# Nanobody variants against a Pseudoalteromonas lipoprotein

The target is a lipoprotein from Pseudoalteromonas (the sequence may be one domain of it): MKKCLFFSLFPFFIFGCATPYKPNGMGGGYDDWKLGEGLYRVAFHGNGHSTKQQVNDYWHRRSSELCNGDYEVLEVHKTVSVMGISGELSSSLSVNQEAEIPIQIGKIQCL

The starting nanobody, numbered straight through from its first residue: QVQLQESGGGLVQAGGSLRLSCAASGNIARISSMGWYRQAPGKEREFVAAILIVGITLYADSVKGRFTISRDNAKNTVYLQMNSLKPEDTAVYYCASGGDRYWGQGTQVTVSS

A model of the two together, with the target as the first chain:
């Protein structure tokens, strides 16, 4: 479970949670598939607050964890998913918005 | 936590087709990747195909062009359409979710020559 850090002294400094680093679920996370000895496909899913850089950093973090060290990147594909956000506000006002969610998928060979 | 139930395995002649299904349930099933591995007797389990919630599909080289993975998000069910089956496709096929974190019980596919 991802926790946001909150500091009571500087409340405007603690706004917003970063992309969680966890198995994929609510708020994003990683998926990986073992393809063979030391060979993995790795995906990292961001959320509506994620940058491509954050997702790339976490993709590499998971890759390093799987290999317990160094690895060679064999394939990388970076894309976005479009997520519709809709809701009904009071007074019959509704909101429909689209958010781009960064996703990075690749294949690695442990060294 | 995800629970997986495979169906659709059986005996088929070489050149034939089968469609496997895997229904997922549990608290994150709707947002989990789903896929298939297989294990032939005396061999290690090998990756077959996967589909991410956003629709990106992944295939092992040995099945590209013959197998198609698809997903019905409303039913949390993934399908593996297997065409042009060969005897070497004979294996227990396992549904997997969350990458390869959660596993079903497996369904036997036997391709006779």
């Amino acid at each position: 479970m991802k926790k946001c850090l909150f500091f009571s002294l500087f409340p405007f400094f603690i706004f917003g949670c970063a992309t969680p680093y966890k198995p994929n679920g609510m708020g994003g996370g990683y998926d990986d598939w073992k393809l063979g000895e030391g060979l993995y496909r790795v995906a990292f899913h961001g959320n509506g607050h994620s940058t491509k850089q954050q997702v790339n950093d976490y993709w590499h973090r998971r890759s390093s964890e799987l290999c317990n060290g160094d690895y060679e990147v064999l394939e990388v594909h970076k894309t976005v998913s479009v997520m519709g956000i809709s809701g009904e506000l009071s007074s019959s006002l509704s909101v429909n918005q689209e958010a781009e969610i960064p996703i990075q998928i690749g294949k690695i060979q442990c060294l | 936590q995800v629970q997986l139930q495979e169906s659709g395995g059986g005996l088929v002649q070489a050149g034939g087709s089968l469609r496997l299904s895997c229904a997922a349930s549990g608290n994150i099933a709707r947002i989990s990747s789903m896929g298939w591995y297989r294990q032939a007797p005396g061999k290690e389990r090998e990756f077959v195909a996967a589909i991410l919630i956003v629709g990106i599909t992944l295939y092992a080289d040995s099945v590209k062009g013959r197998f198609t993975i698809s997903r019905d998000n409303a039913k949390n069910t993934v399908y593996l359409q297997m065409n042009s089956l060969k005897p070497e496709d004979t294996a227990v096929y396992y549904c997997a979710s969350g990458g390869d974190r959660y596993w079903g019980q497996g369904t036997q596919v036997t391709v006779s020559s």

Every structure and every binding outcome below is computed; nothing here has been measured.

1. A to I at position 50 and V to A at position 54 vs. the parent sequence, here the starting nanobody (predicted binding): advantage to the parent sequence. Both positions are in CDR2. A50 lies against target W33, and I50 still does. V54 touches target S81 and I103, while A54 holds no steady contact. The pose also shifts: R101 gains target D32 and W33, but I31 loses G25, and L52 and L58 both lose W33. A likely reason is that alanine is too small to keep the apolar contact with I103. The parent is unchanged.

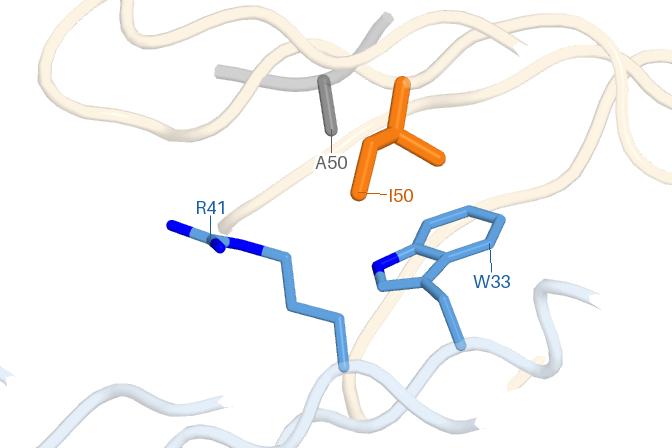
A to I at position 50, old side chain gray and new one orange, with target W33 and R41 in blue. Only one of the repeated predictions is pictured each time, with dashes for its possible hydrogen bonds; the text counts only contacts that most of the models share.

2. With I to Q at position 56 and L to Q at position 58 applied, binding to the target is presumably much reduced. In the parent sequence these CDR2 side chains are apolar: I56 rests on target I105, and L58 on W33 and R41. The model finds no reliable placement for the variant, so there are no new contacts to read. Polar glutamine probably suits this largely apolar surface less well. The parent stays as it was.

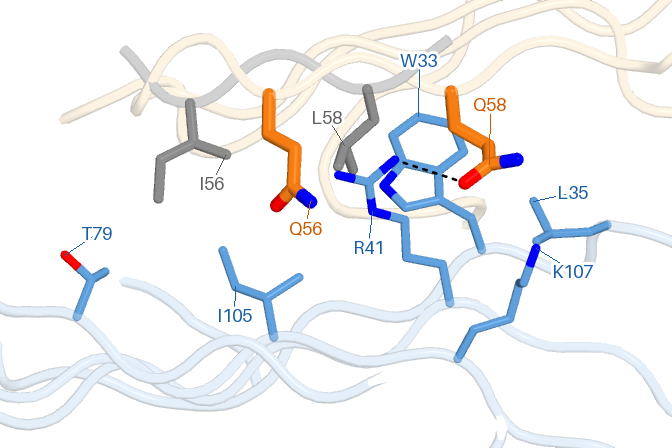
L to Q at position 58 and I to Q at position 56, with target W33, L35, R41, T79, I105 and K107.

3. What L to F at position 52 (CDR2) with G to Y at position 99 (CDR3) produces, where the target is concerned, is much weaker predicted binding. L52 sits against target W33, H45 and I105, and G99 only grazes D31, D32 and W33. Again the modelled complex is too uncertain to show where the new side chains go. The added bulk at both sites may not fit, though the pair cannot say which edit matters more. The parent is still the starting nanobody.

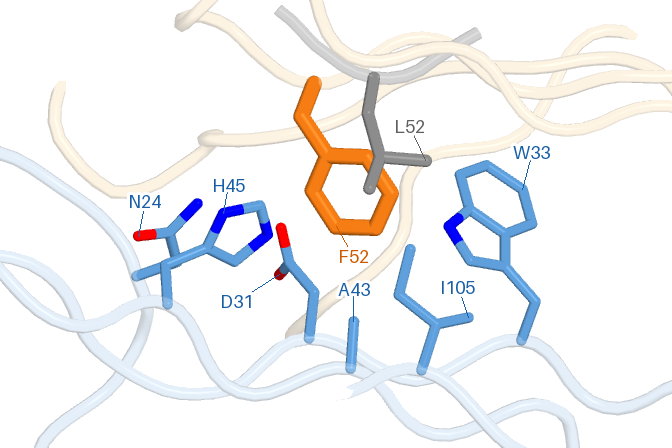
L to F at position 52, with target N24, D31, W33, A43, H45 and I105.

4. Looking at R to S at position 30 (CDR1) and L to D at position 52 (CDR2) today. Predicted call: enhances binding. R30 has no steady target contact, and neither does S30. L52 gives up its contacts with target W33, H45 and I105, and D52 only brushes D31 and H45. The pose shifts, so that S32 contacts and hydrogen-bonds to target N24 and S33 hydrogen-bonds to W33, while I31 loses G25, V54 loses I103 and L58 loses W33. The new polar contacts from CDR1 may outweigh the lost apolar ones, but the edited residues' own contacts don't explain the gain. Both edits carry forward into a new parent sequence.

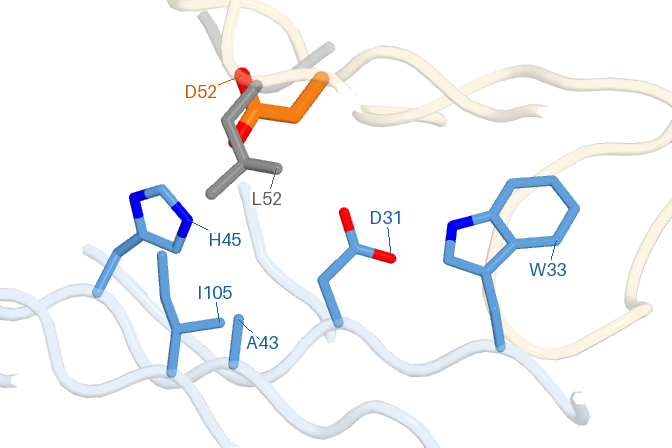
L to D at position 52, with target D31, W33, A43, H45 and I105.

5. S to Y at position 32 (CDR1) and A to W at position 50 (CDR2) vs. the parent sequence (predicted binding): large advantage to the parent sequence. S32 contacts target N24 and hydrogen-bonds to it, and A50 lies against W33. No trustworthy pose comes out for the variant. Both edits swap a small side chain for a large aromatic one, so crowding is a plausible cause. Neither is kept.

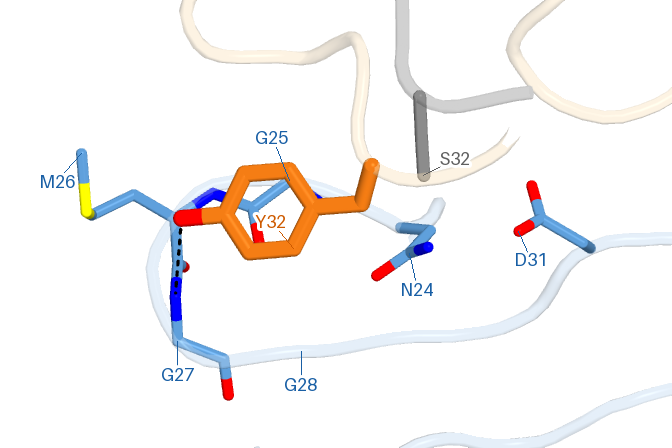
S to Y at position 32, with target N24, G25, M26, G27, G28 and D31.

6. With G to S at position 35 (CDR1) and L to P at position 58 (CDR2) applied, binding to the target is presumably far lower. G35 sits lightly near target W33, and L58 contacts R41. The variant's placement is unresolved, so its contacts can't be compared. Proline's rigid ring may disturb the loop at 58, but the serine at 35 could be equally at fault. The parent sequence stands.

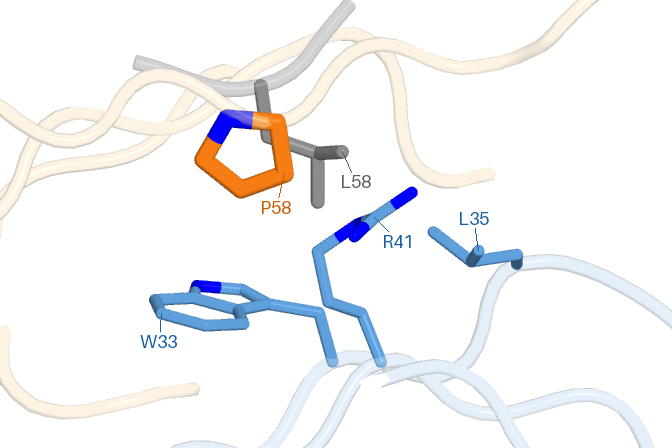
L to P at position 58, with target W33, L35 and R41.

7. What I to S at position 31 (CDR1) and L to F at position 58 (CDR2) produce, where the target is concerned, is essentially unaltered predicted binding. I31 has no steady contact in this parent, whereas S31 makes a backbone hydrogen bond to target N24. L58 contacts only R41, whereas F58 reaches W33, L35 and R41. G99 also gains a backbone hydrogen bond to D31. Against that, S32 loses N24 and I56 loses I105, so gains and losses may simply offset. Neither edit is carried forward.

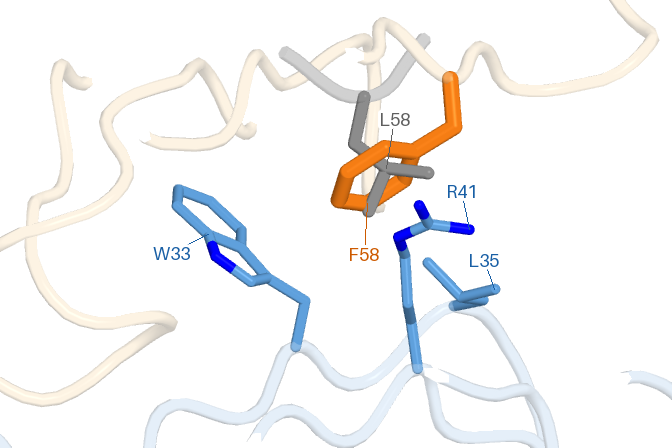
L to F at position 58, with target W33, L35 and R41.

8. Looking at T to Y at position 57 (CDR2) and A to P at position 96 (CDR3) today. Predicted call: strongly reduces binding. T57 skims target R41, and Y57 has no steady contact. A96 touches W33, and P96 still does. S32 loses its hydrogen bond to N24. These small changes don't account for so large a drop; proline's restricted backbone is one possible cause. The parent is unchanged.

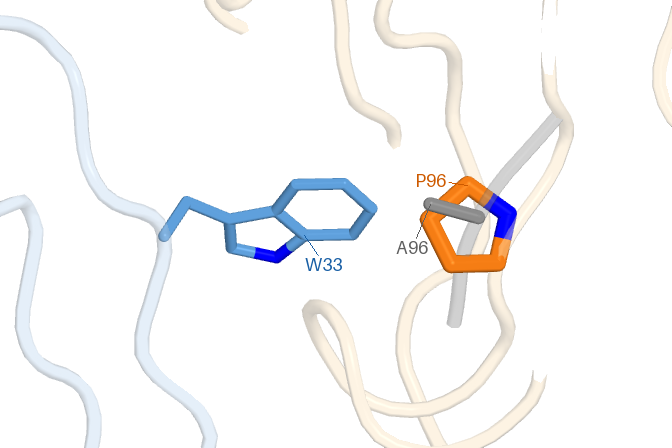
A to P at position 96, with target W33.

9. S to G at position 33 and G to A at position 35, both in CDR1, vs. the parent sequence (predicted binding): large advantage to the parent sequence. S33 hydrogen-bonds to target D31 and W33 and lies against W33; G33 keeps only light contact with both. A35 does press on W33, and S32 gains a hydrogen bond to D31, but Y37 and A96 lose W33. Glycine has no side chain to replace serine's hydroxyl, which probably hurts, though the alanine is not cleared. Both edits are dropped.

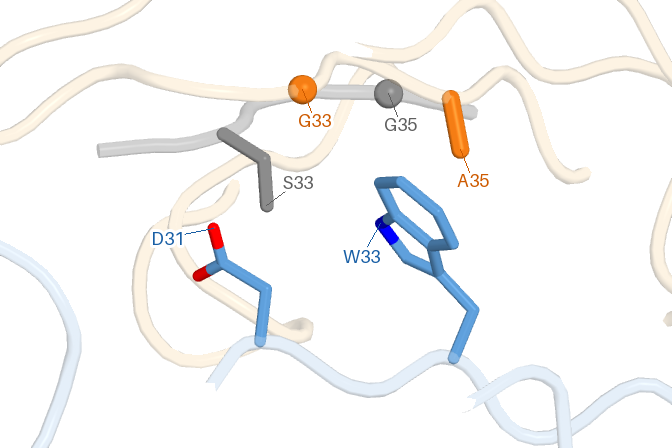
S to G at position 33 and G to A at position 35, with target D31 and W33.

10. With L to F at position 58 (CDR2) and G to S at position 98 (CDR3) applied, binding to the target is presumably enhanced. L58 contacts target R41; F58 contacts both W33 and R41. G98 only skims D31, D32 and W33, while S98 hydrogen-bonds to D31 and rests on W33. S32 also gains a hydrogen bond to D31, and I56 loses I105. A flat aromatic ring is well suited to both tryptophan and arginine, but the pair doesn't separate its share from the serine's. Both edits join the parent sequence.

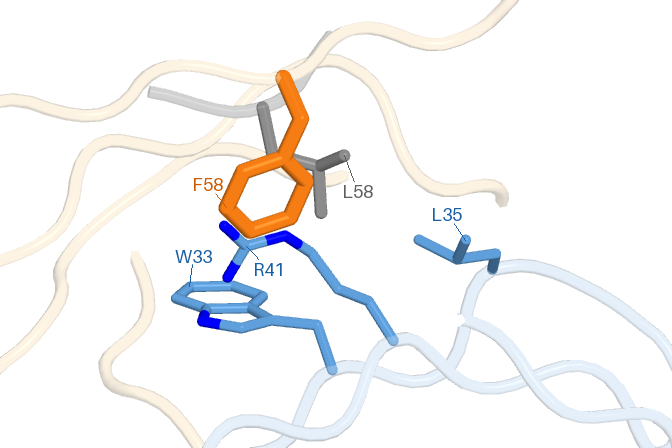
L to F at position 58, with target W33, L35 and R41.

11. What A to F at position 29 (CDR1) and S to G at position 97 (CDR3) produce, where the target is concerned, is weaker predicted binding. A29 lies lightly near target G25, and F29 has no steady contact. Position 97 grazes W33 with either residue. The losses fall on neighbors: S32 leaves N24, and S98 loses both its hydrogen bond to D31 and its contact with W33. The large, apolar F29 may disturb CDR1, but this is uncertain. The parent stays.

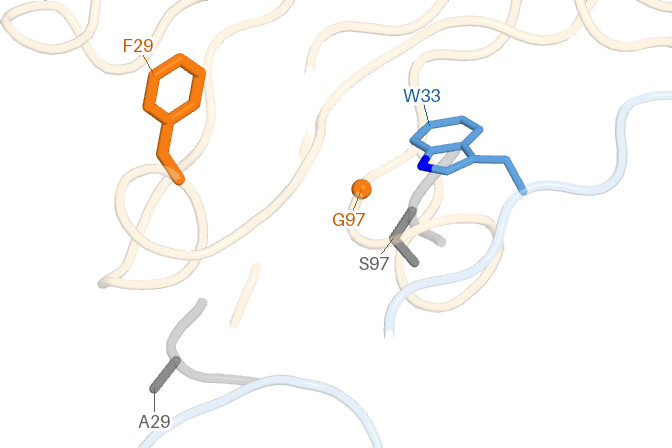
S to G at position 97 and A to F at position 29, with target W33.

12. Looking at V to L at position 54 (CDR2) and D to G at position 100 (CDR3) today. Predicted call: enhances binding. V54 contacts target I103, and L54 contacts H45 as well. Position 100 has no steady contact before or after. Elsewhere, D52 forms a salt bridge with R41, and S98 trades its hydrogen bond to D31 for simple contact with it. E44 now sits near the like-charged E37, which is unlikely to help. Leucine's larger apolar side chain plausibly covers more of the surface, though the glycine's effect is not isolated. Both edits enter the parent sequence.

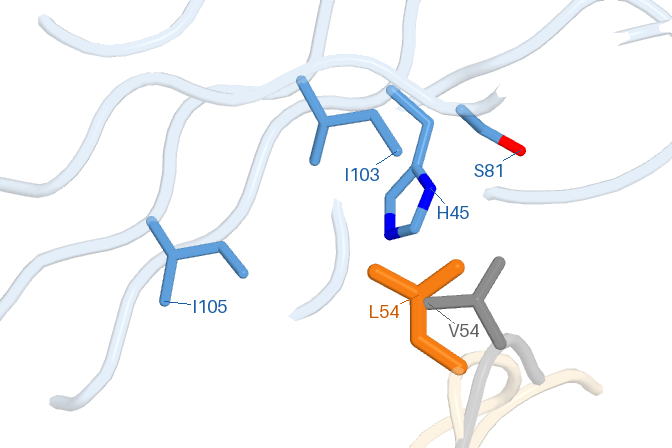
V to L at position 54, with target H45, S81, I103 and I105.

13. A to S at position 29 (CDR1) and S to G at position 98 (CDR3) vs. the parent sequence (predicted binding): a tie. Position 29 stays lightly near target G25. S98 contacts D31 and W33, but G98 only skims D31, D32 and W33. S32 and S33 also lose hydrogen bonds to D31. The contacts look poorer, and they don't explain why the prediction holds level. The parent is kept.

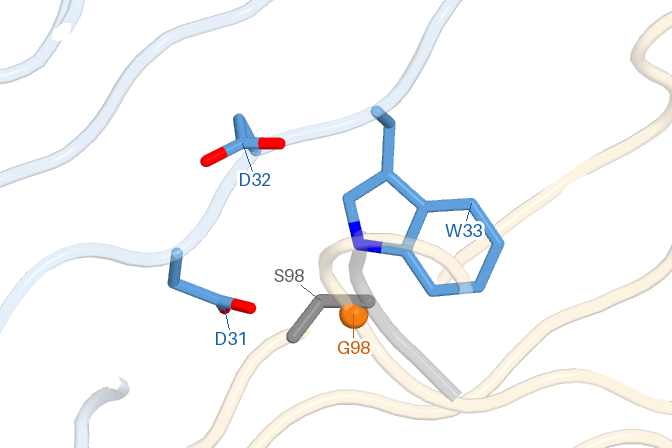
S to G at position 98, with target D31, D32 and W33.

14. With I to N at position 53 (CDR2) and S to F at position 98 (CDR3) applied, binding to the target is presumably reduced. Position 53 grazes target N24 and H45 in both versions. S98 contacts D31 and W33, and F98 keeps these and adds P23. More contact does not bring a better prediction here; a bulky apolar ring beside acidic D31 may be a poor match. The parent sequence remains.

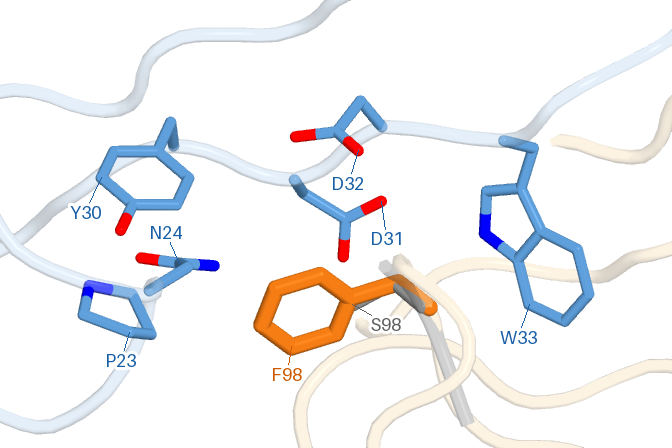
S to F at position 98, with target P23, N24, Y30, D31, D32 and W33.

15. What L to K at position 54 (CDR2) and G to Y at position 99 (CDR3) produce, where the target is concerned, is much weaker predicted binding. L54 rests on target H45 and I103, and K54 only skims that area. Y99 keeps G99's backbone pairing with D32 and adds contacts with P23 and the target's Y30. Meanwhile S33 loses its backbone hydrogen bond to D31, and D52 its salt bridge with R41. Charged lysine probably suits apolar I103 poorly. Neither edit is kept.

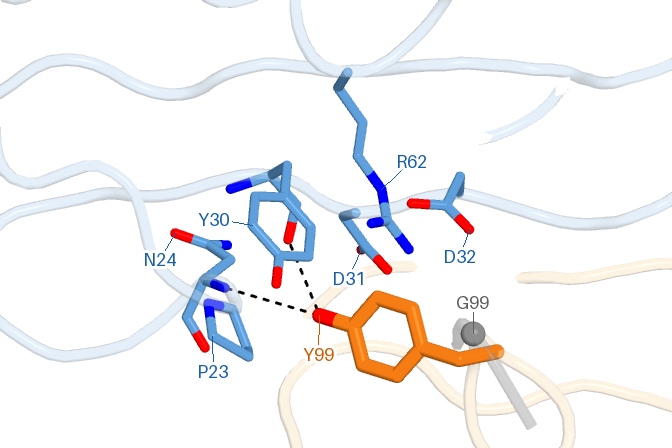
G to Y at position 99, with target P23, N24, Y30, D31, D32 and R62.

16. Looking at S to Y at position 30 (CDR1) and F to W at position 58 (CDR2) today. Predicted call: does nothing to binding. S30 sits lightly near target N24, and Y30 has no steady contact. F58 contacts W33, L35 and R41; W58 keeps W33 and R41 but not L35. One aromatic ring probably stands in for the other. With no gain, the parent stays.

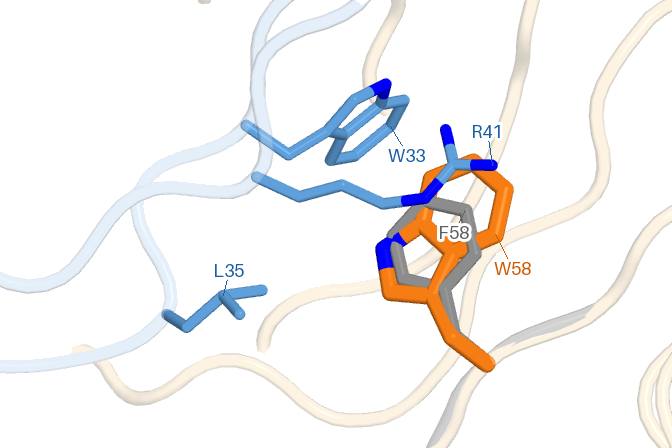
F to W at position 58, with target W33, L35 and R41.

17. S to K at position 32 (CDR1) and R to P at position 101 (CDR3) vs. the parent sequence (predicted binding): large advantage to the parent sequence. S32 contacts target N24 and hydrogen-bonds to D31, while K32 only grazes N24. R101 rests on P23, and P101 has no steady contact. S33 loses its backbone hydrogen bond to D31, and A96 loses W33. Lysine's charge could in principle suit D31, but the model shows no such contact. The parent is unchanged.

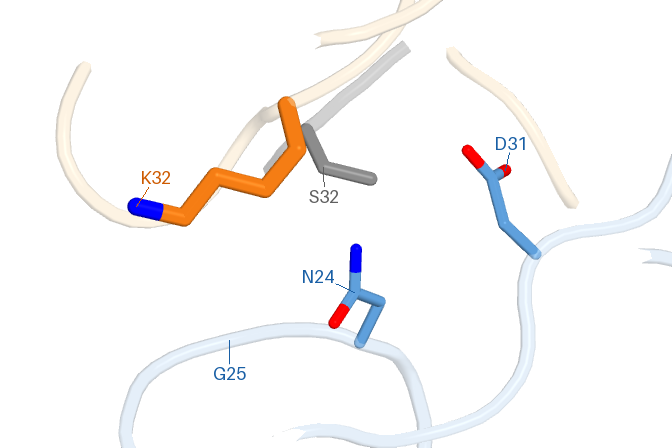
S to K at position 32, with target N24, G25 and D31.

18. With G to R at position 35 (CDR1) and S to N at position 98 (CDR3) applied, binding to the target is presumably reduced by a wide margin. G35 lies lightly near target W33, and S98 contacts D31 and W33. The variant yields no dependable pose. A long, charged arginine in place of glycine is the likelier problem, though the pair leaves this open. The parent sequence stands.

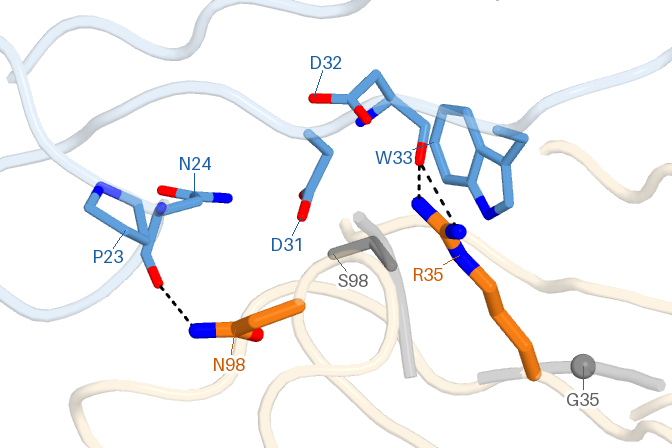
S to N at position 98 and G to R at position 35, with target P23, N24, D31, D32 and W33.

The best design overall is the parent sequence set by variant 12, with S30, D52, L54, F58, S98 and G100. It is predicted to bind far better than the starting nanobody: QVQLQESGGGLVQAGGSLRLSCAASGNIASISSMGWYRQAPGKEREFVAAIDILGITFYADSVKGRFTISRDNAKNTVYLQMNSLKPEDTAVYYCASSGGRYWGQGTQVTVSS

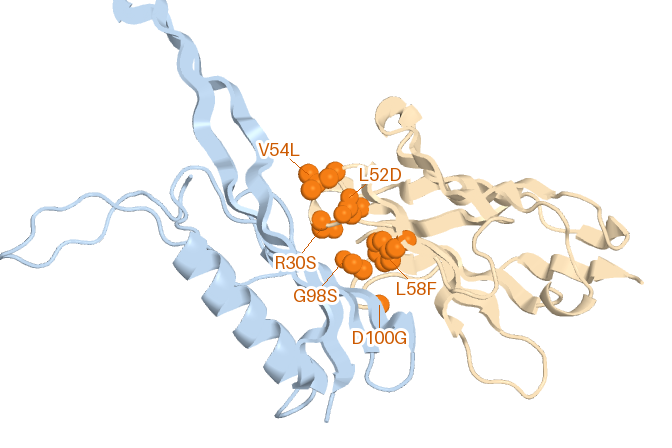
The whole final complex, target pale blue and binder pale orange, with side chains that differ from the start as orange spheres.

What this target wants from a binder, as far as the predictions go, is a snug surface around its W33. The binder's Y37, F47, A50, F58 and A96 all meet that tryptophan. Position 58 favors an aromatic side chain: F and W come out level, while the variants with Q or P fare far worse. Position 50 favors staying small, since both variants with a larger residue there lose ground.

Near target I103 and H45, position 54 favors a mid-sized apolar side chain. The variant with L improves on V, and those with A or K fall behind.

Around target N24 and D31, the predictions favor small polar residues at 32 and 33, where S hydrogen-bonds. Position 35 favors glycine, as every variant that replaces it does much worse. At 98, S and G look interchangeable, while the variants with F or N lose. Position 99 favors glycine, and keeping R101 on target P23 looks prudent.

D52 comes with a predicted gain and later pairs with target R41, but R30S arrives with it, so its own share is unknown. The same doubt covers G100, and most losses above also come from paired edits. The predictions favor avoiding bulk in tight spots, proline in the loops, and polar or charged side chains on the apolar patches.